The target was a putative glutaredoxin from Peptoniphilus. Its site spanned several helices and adjoining loops, a surface rich in acidic side chains with a few lysines and nonpolar patches among them.

Target sequence: MIRLYETPLCPDCIEAKKELREKNIPYEDINITETIGNLKEFMKLRDEHPAFDSVKEKGQIGVPAFIKEDGTVAFSVEEL

The binder was an antibody Fv, made of a heavy and a light variable domain.

Starting design: VH: QITLKESGPTLVKPTQTLTLTCTVSGFSLTDHAVHWIRQPPGKALEWLGVIWVSGDTKYNAAFMSRLTITKDNSKNQVVLTMNNMDPVDTATYYCARFATGSSALEYWGQGTLVTVSS VL: DIQMTQSPSSLSASVGDRVTITCKASQDIGYKLAWYQQKPGKAPKLLIYDANTRATGVPDRFSGSGYGTDFTFTISSLQPEDIATYFCQQHRRKPYTFGQGTKLEIK

Predicted structure:
Amino acid sequence: MIRLYETPLCPDCIEAKKELREKNIPYEDINITETIGNLKEFMKLRDEHPAFDSVKEKGQIGVPAFIKEDGTVAFSVEEL
Amino acid sequence: QITLKESGPTLVKPTQTLTLTCTVSGFSLTDHAVHWIRQPPGKALEWLGVIWVSGDTKYNAAFMSRLTITKDNSKNQVVLTMNNMDPVDTATYYCARFATGSSALEYWGQGTLVTVSS
Amino acid sequence: DIQMTQSPSSLSASVGDRVTITCKASQDIGYKLAWYQQKPGKAPKLLIYDANTRATGVPDRFSGSGYGTDFTFTISSLQPEDIATYFCQQHRRKPYTFGQGTKLEIK
Repeated sequence: MIRLYETPLCPDCIEAKKELREKNIPYEDINITETIGNLKEFMKLRDEHPAFDSVKEKGQIGVPAFIKEDGTVAFSVEEL
Repeated sequence: QITLKESGPTLVKPTQTLTLTCTVSGFSLTDHAVHWIRQPPGKALEWLGVIWVSGDTKYNAAFMSRLTITKDNSKNQVVLTMNNMDPVDTATYYCARFATGSSALEYWGQGTLVTVSS
Repeated sequence: DIQMTQSPSSLSASVGDRVTITCKASQDIGYKLAWYQQKPGKAPKLLIYDANTRATGVPDRFSGSGYGTDFTFTISSLQPEDIATYFCQQHRRKPYTFGQGTKLEIK
């Protein structure tokens, strides 16, 4: 199952969830602005996973982030 | 170096079907979606649709009755098919890709002008 | 669909001038606005996305601002190579929609 790190404060995240529902793609939702625990989980991922290197260089948060079952990361629903 | 290049006929008669091929290099169609956009002469760009990595598609509702986007990952090709062409469909057709990590169309093909006339 | 309206439709300015182009969205798009430069016979070139983020390799004289429905694109000191048509585009939701363009000429 895909894990989605997202926040409703992010327009791309809102659109991604809409498109996932339209295509019936199952995912685990992790709202990074709902709890400190979720934010810490995302920060650890973002700090450690090489897919976020470009995102960090650009000063971007890196959401929506899709963690696939094989551990690879996508940043748009179109890359699933 | 990331590149996209459109190829296909430059002249099509009314009612005929247009088929254009976007050939990509420097990235894999298993990693990135490809979008199609057109520009009628002297007019605004119009987004036509996208094919996802999965092969799923989303089309602009204004064109969806006539538009099909398919791909062959092993050939690095994305194919646009548009049925029942009309002179108003005369435009330059582009394929494009997002910048990594954003929803901004950064990489564009050079475009191909398709003229629809008798 | 979200309509994008640019102003002005054409503009004539001198080298070194500050140039400002505006774009209005028919619905709130947050910060999801891009600006493109297009020269005759060429594909659009992405300059700005997310309202104010410069794309890779884009000179500092190009900038953008705005949020919601009202957006501004600025060239701080016009150069001869900046003669082109400039388009805004919302990238908030599909279908992506573009402004009609602003043709920029050098006096």

Binder residues carry the prefix H: or L: for their chain, and target residues carry none. Numbering is sequential along each chain and follows no antibody scheme. Each step was made on the best design so far, the incumbent, and compared with it. All structures and outcomes here were predicted by a model rather than measured, and real binding may differ.

## Step 1: H:52 in CDR-H2

H:Trp52→Tyr left predicted binding about unchanged. The tryptophan had rested against Lys23, Val77 and Glu78. Tyrosine kept those neighbors and added a hydrogen bond to Glu19, but the stretch from H:Asp56 to H:Lys58 lost its contacts with Glu22 and Lys23. Gains and losses may have cancelled, and the starting design remained the incumbent.

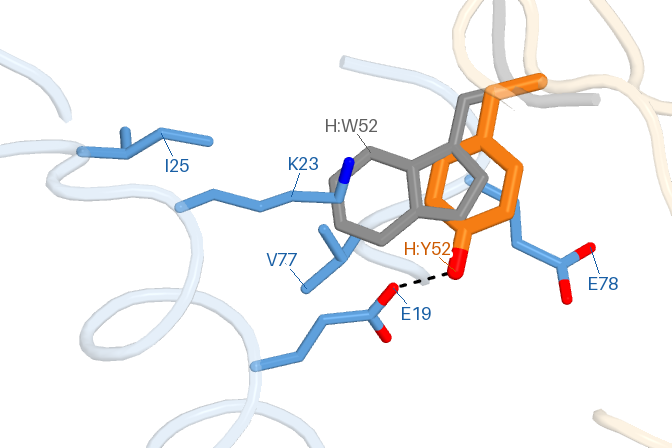
H:Trp52→Tyr, with the old side chain in gray, the new one in orange, and target residues including Glu19, Lys23, Val77 and Glu78 in blue. Only one of the repeated predictions is pictured each time, with dashes for its possible hydrogen bonds; the discussion ignores those that don't recur across predictions.

## Step 2: H:98 in CDR-H3

H:Phe98→Arg was computed to be favorable and was carried forward. The phenyl ring had lain against Glu78, whereas arginine formed a hydrogen bond with Ser76. Elsewhere, H:Asp56 lost its contact with Lys23. A positively charged hydrogen-bond donor probably suited this polar, acidic patch better than a nonpolar ring did.

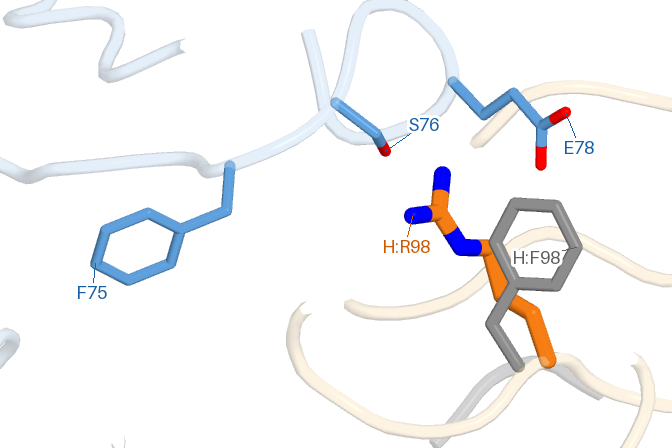
H:Phe98→Arg beside the target's Phe75, Ser76 and Glu78.

## Step 3: H:32 in CDR-H1

With H:His32→Lys, predicted binding was improved, and the variant became the incumbent. Histidine had by this stage only grazed Glu79, while lysine formed a salt bridge with it. Lysine is longer and, unlike histidine, reliably charged at neutral pH, which likely made it the better partner for a carboxylate.

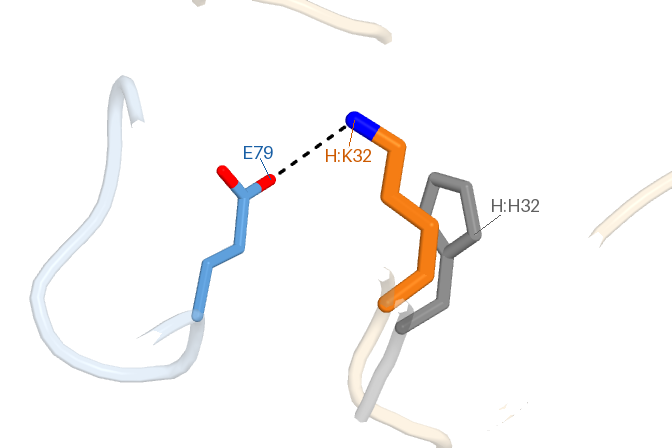
H:His32→Lys next to the target's Glu79.

## Step 4: H:52 in CDR-H2

H:Trp52→Tyr, made on the updated incumbent, was superior by the score and was kept. Tyrosine again preserved the packing of the tryptophan and added a hydrogen bond to Glu19. As before, L:Arg92 settled against Glu15, while H:Thr57 and H:Lys58 let go of Lys23 and Glu22.

This time H:Glu106 also gained a salt bridge with the target's Lys58, and L:Lys94 lost its bridge to Glu19. The same change had been neutral in step 1, so its value appeared to depend on the rest of the interface.

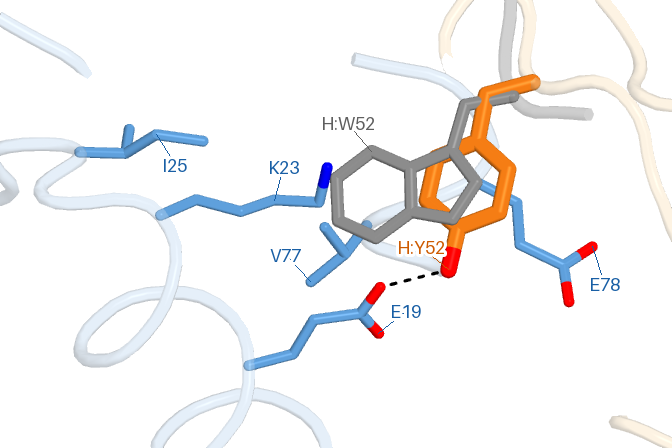
H:Trp52→Tyr among the target's Glu19, Lys23, Val77 and Glu78.

## Step 5: L:32 in CDR-L1

L:Lys32→Asn sharply reduced predicted binding and was dropped. Lysine had lain along Pro11 and Asp12 and formed a salt bridge with the latter. The shorter, neutral asparagine offered only a hydrogen bond to Asp12, and L:Asp50 now sat close to that same negative charge. The lysine may therefore have both held Asp12 and offset its repulsion from the binder's own aspartate.

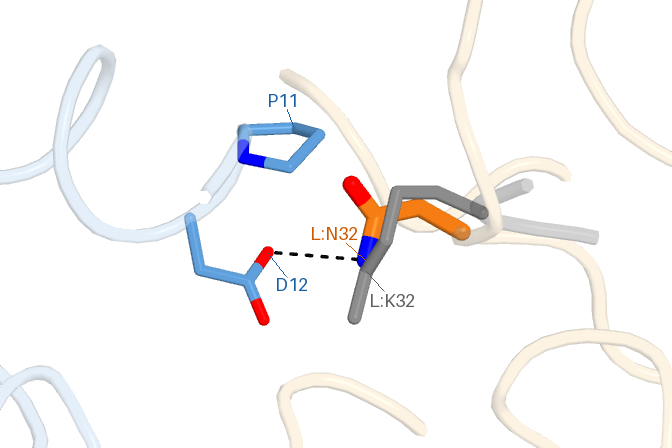
L:Lys32→Asn with the target's Pro11 and Asp12.

## Step 6: H:52 and L:91

H:Tyr52→Trp + L:His91→Arg was computed to be strongly unfavorable, and the incumbent stood. Tryptophan touched the same residues as tyrosine but lacked the hydrogen bond to Glu19. At L:91, in CDR-L3, neither side chain held a steady contact with the target.

The surrounding contacts shifted both ways. Among other differences, salt bridges to Glu19 and Glu22 returned, while H:Glu106 parted from Lys58, H:Thr100 from Phe75 and L:Arg92 from Pro11. Step 4 suggested that losing the tyrosine contributed, but the arginine's share could not be separated out.

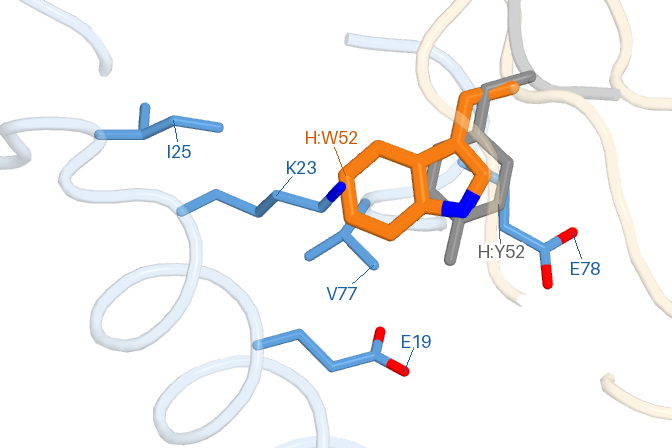
H:Tyr52→Trp near the target's Glu19, Lys23, Val77 and Glu78.

## Step 7: L:31 in CDR-L1

L:Tyr31→Phe was far inferior by the score and was not kept. Tyrosine had leaned on Pro11, as aromatic rings often do with proline, but phenylalanine made no lasting contact. Neighboring L:Lys32 also came away from Pro11, and H:Glu106 lost its salt bridge with Lys58. Although only a hydroxyl was removed, the extra reach or polarity of tyrosine may have helped to seat this loop.

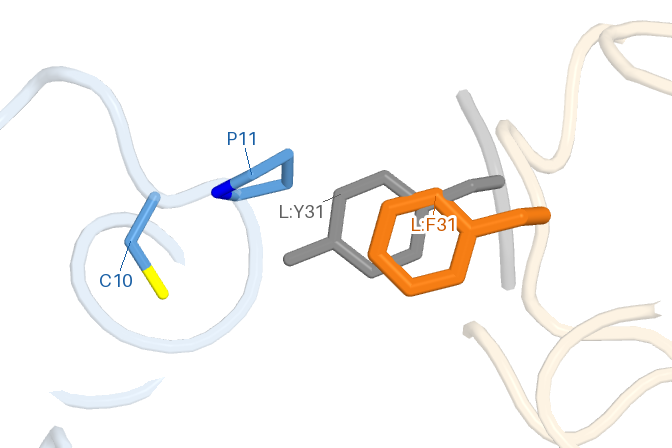
L:Tyr31→Phe beside the target's Cys10 and Pro11.

## Step 8: H:101 and L:49

H:Gly101→Ala + L:Tyr49→Glu improved predicted binding, and both changes entered the incumbent. At L:49, a framework position, glutamate preserved the hydrogen bond that tyrosine had made to Gln60 and added a salt bridge with Lys58. In CDR-H3, alanine merely brushed Val55, Gln60 and Phe75, as glycine had.

Meanwhile L:Thr53 came to rest on Gln60, and H:Arg98 packed against Ser76 while giving up a salt bridge it had acquired with Glu78. The new charge pair at Lys58 was a plausible source of the gain, but alanine could also have stiffened its loop, and neither change was tested alone.

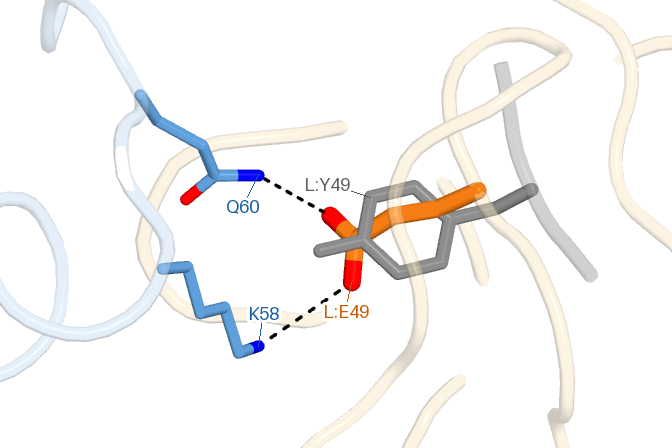
L:Tyr49→Glu with the target's Lys58 and Gln60.

## Step 9: L:31 in CDR-L1

After L:Tyr31→Trp, predicted binding was essentially unchanged, so tyrosine stayed. The indole maintained the contact with Pro11 and extended to Cys10. Taken with step 7, this suggested that the hydroxyl itself was dispensable, provided the aromatic side chain was longer or more polar than phenylalanine.

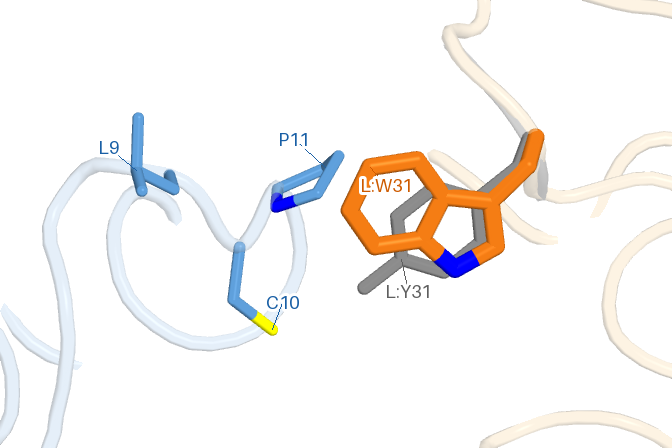
L:Tyr31→Trp alongside the target's Leu9, Cys10 and Pro11.

## Step 10: H:31 in CDR-H1

H:Asp31→Ser was computed to be neutral and was not adopted. Both side chains made only glancing contact with Glu79. Removing a negative charge near an acidic surface can help, but this position was probably too peripheral for it to matter.

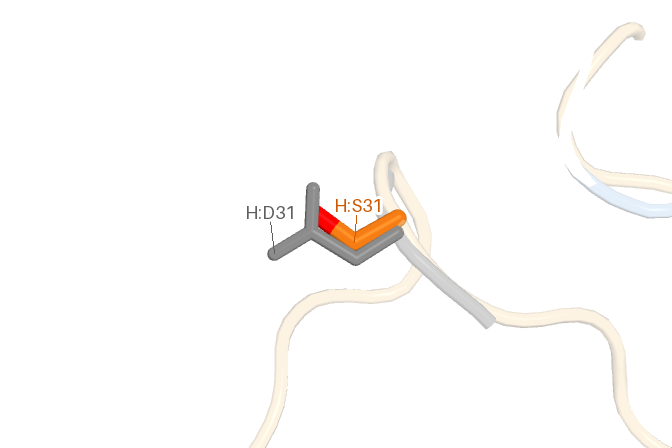
H:Asp31→Ser, with no target residue near enough to be drawn.

## Step 11: H:53 in CDR-H2

H:Val53→Thr came out about level by the score, leaving the incumbent in place. Valine had packed against Glu79 while its backbone hydrogen-bonded to that of Glu78. Threonine, similar in size and branching, kept both interactions and added hydrogen bonding to the backbone of Glu78, Glu79 and Leu80. The new bonds may only have repaid the cost of taking a hydroxyl out of water.

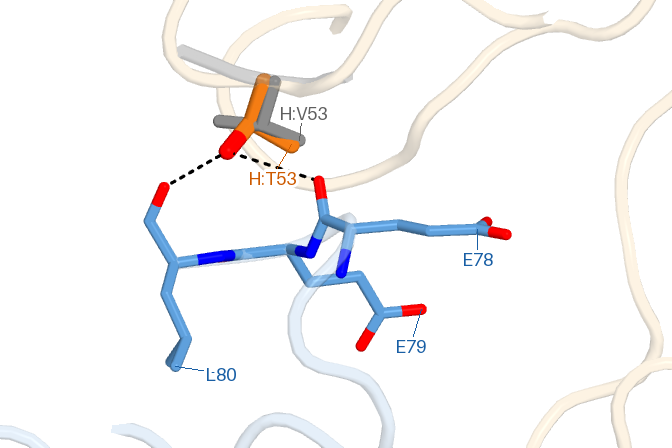
H:Val53→Thr next to the target's Glu78, Glu79 and Leu80.

## Step 12: H:33 and H:53

H:Ala33→Arg + H:Val53→Lys greatly reduced predicted binding, and both were discarded. The alanine, in CDR-H1, had sat against Glu78, and the valine had lain where the two backbones met. The variant could not be placed reliably on the target, so its contacts were unknown. Positive charge might seem suited to Glu78 and Glu79, but there was probably too little room for one or both long side chains.

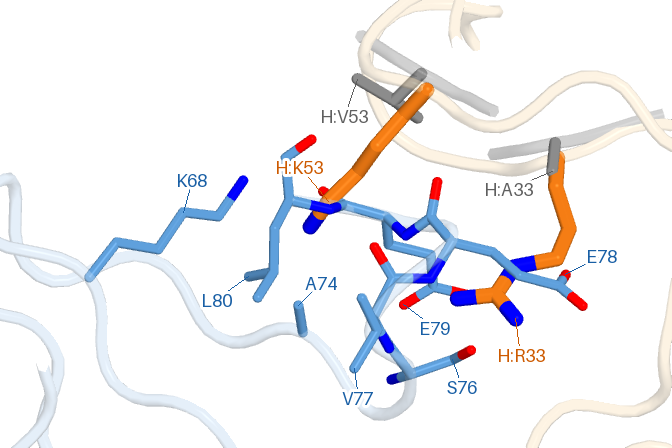
H:Ala33→Arg + H:Val53→Lys laid onto the incumbent's pose, near target residues including Ser76, Val77, Glu78 and Glu79.

## Step 13: H:56 in CDR-H2

H:Asp56→Ser was inferior by the score, and aspartate was retained. In this incumbent it formed a salt bridge with Lys23, which serine scarcely reached. The same substitution had been harmless at H:31, so the cost here most likely came from losing an oppositely charged partner.

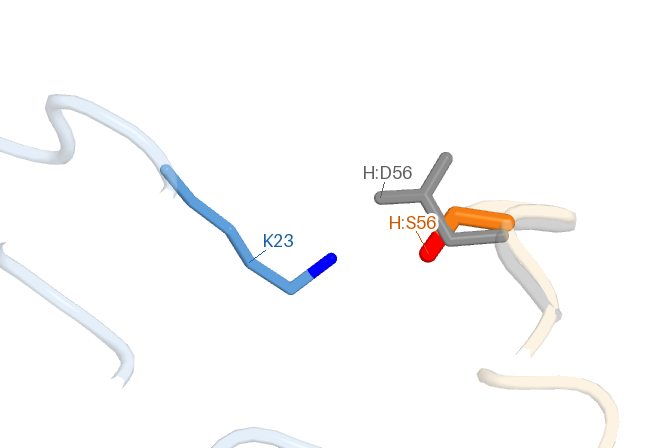
H:Asp56→Ser beside the target's Lys23.

## Step 14: H:98 in CDR-H3

H:Arg98→Phe was computed to be highly unfavorable and was set aside. The ring returned to Glu78, giving up arginine's hydrogen bond and packing with Ser76. H:Val53 and H:Ala101 gained some packing, but H:Thr100 left Phe75 and L:Thr53 left Gln60. In agreement with step 2, nonpolar contact seemed a poor substitute for a charged donor here.

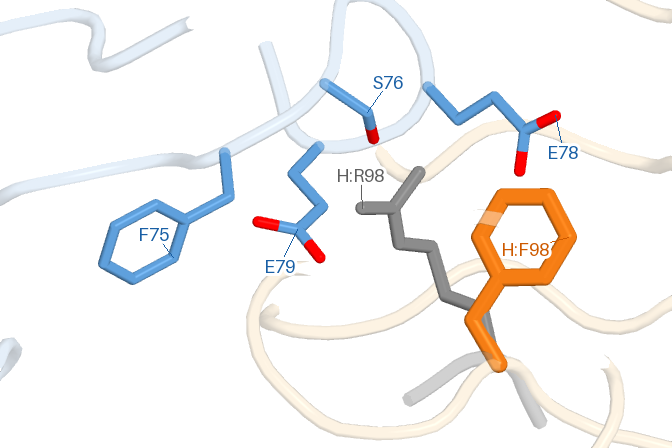
H:Arg98→Phe among the target's Phe75, Ser76, Glu78 and Glu79.

## Step 15: H:103 in CDR-H3

With H:Ser103→Lys, predicted binding was reduced, and the incumbent held. Serine had made only faint contact with Asp12. Lysine pressed against that residue without forming a salt bridge, so it may have brought bulk and an unpaired charge into a space better suited to a small side chain.

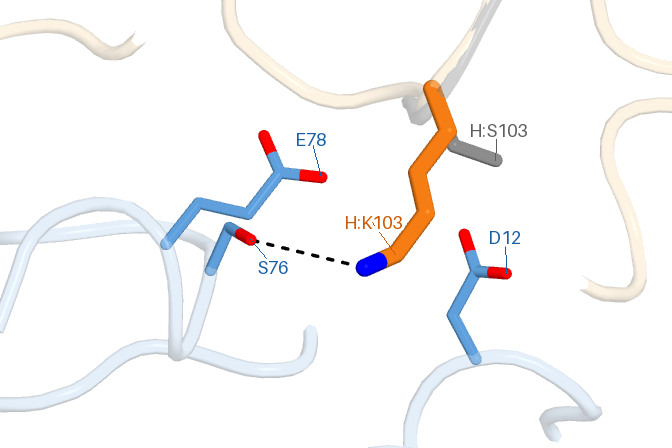
H:Ser103→Lys with the target's Asp12, Ser76 and Glu78.

## Step 16: H:53 in CDR-H2

H:Val53→Asp was inferior by the score by a wide margin and was rejected. Valine had supplied the backbone hydrogen bond to Glu78 and packing on Glu79, whereas the variant gave no dependable model of the complex. Since threonine had been tolerated, polarity alone was an unlikely cause. Repulsion between aspartate and these glutamates was more plausible.

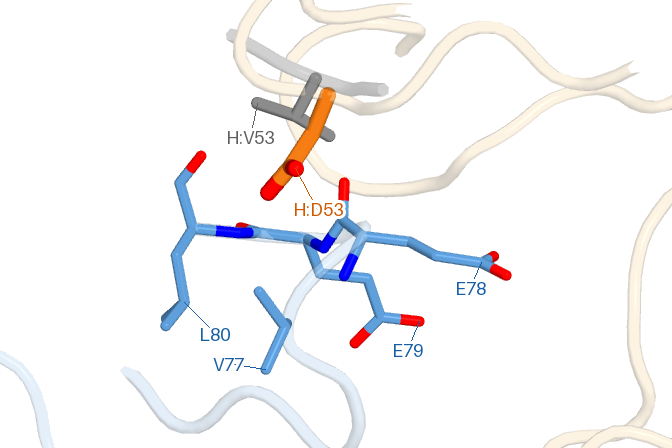
H:Val53→Asp laid onto the incumbent's pose, beside the target's Val77, Glu78, Glu79 and Leu80.

## The final design

The best design overall was the incumbent from step 8, which was far superior to the start by the score and had a confidently predicted interface. It carried H:His32→Lys + H:Trp52→Tyr + H:Phe98→Arg + H:Gly101→Ala + L:Tyr49→Glu.

Final design: VH: QITLKESGPTLVKPTQTLTLTCTVSGFSLTDKAVHWIRQPPGKALEWLGVIYVSGDTKYNAAFMSRLTITKDNSKNQVVLTMNNMDPVDTATYYCARRATASSALEYWGQGTLVTVSS VL: DIQMTQSPSSLSASVGDRVTITCKASQDIGYKLAWYQQKPGKAPKLLIEDANTRATGVPDRFSGSGYGTDFTFTISSLQPEDIATYFCQQHRRKPYTFGQGTKLEIK

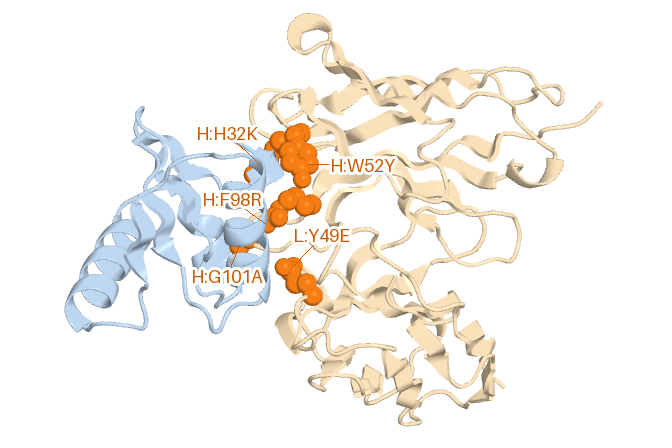
The whole final complex, with the target in pale blue, the binder in pale orange, and side chains that differ from the start as orange spheres.

The predictions favored a binder that matched this target's charges locally. Along the stretch from Ser76 to Glu79, that meant lysine at H:32 and arginine at H:98, with compact, uncharged residues at H:33 and H:53 where the proteins came close. Tyrosine at H:52 linked that stretch to Glu19 and was preferred once the lysine and arginine were present. Around Pro11 and Asp12, the model favored lysine at L:32 and tyrosine or tryptophan at L:31. The target's lysines were met by acids, Lys23 by H:Asp56 and Lys58 by H:Glu106 and L:Glu49, though the last was tested only together with H:Ala101. The basic run from L:Arg92 to L:Lys94 paired with Glu15 and Glu78 but was never varied.

The predictions weighed against phenylalanine at H:98 or L:31, against giving up the salt bridges at L:32 or H:56, and against an acid at H:53. They also disfavored long basic side chains at H:103, or at H:33 and H:53 together. Even on this acidic surface, added positive charge appeared to help only where it had room and a partner within reach.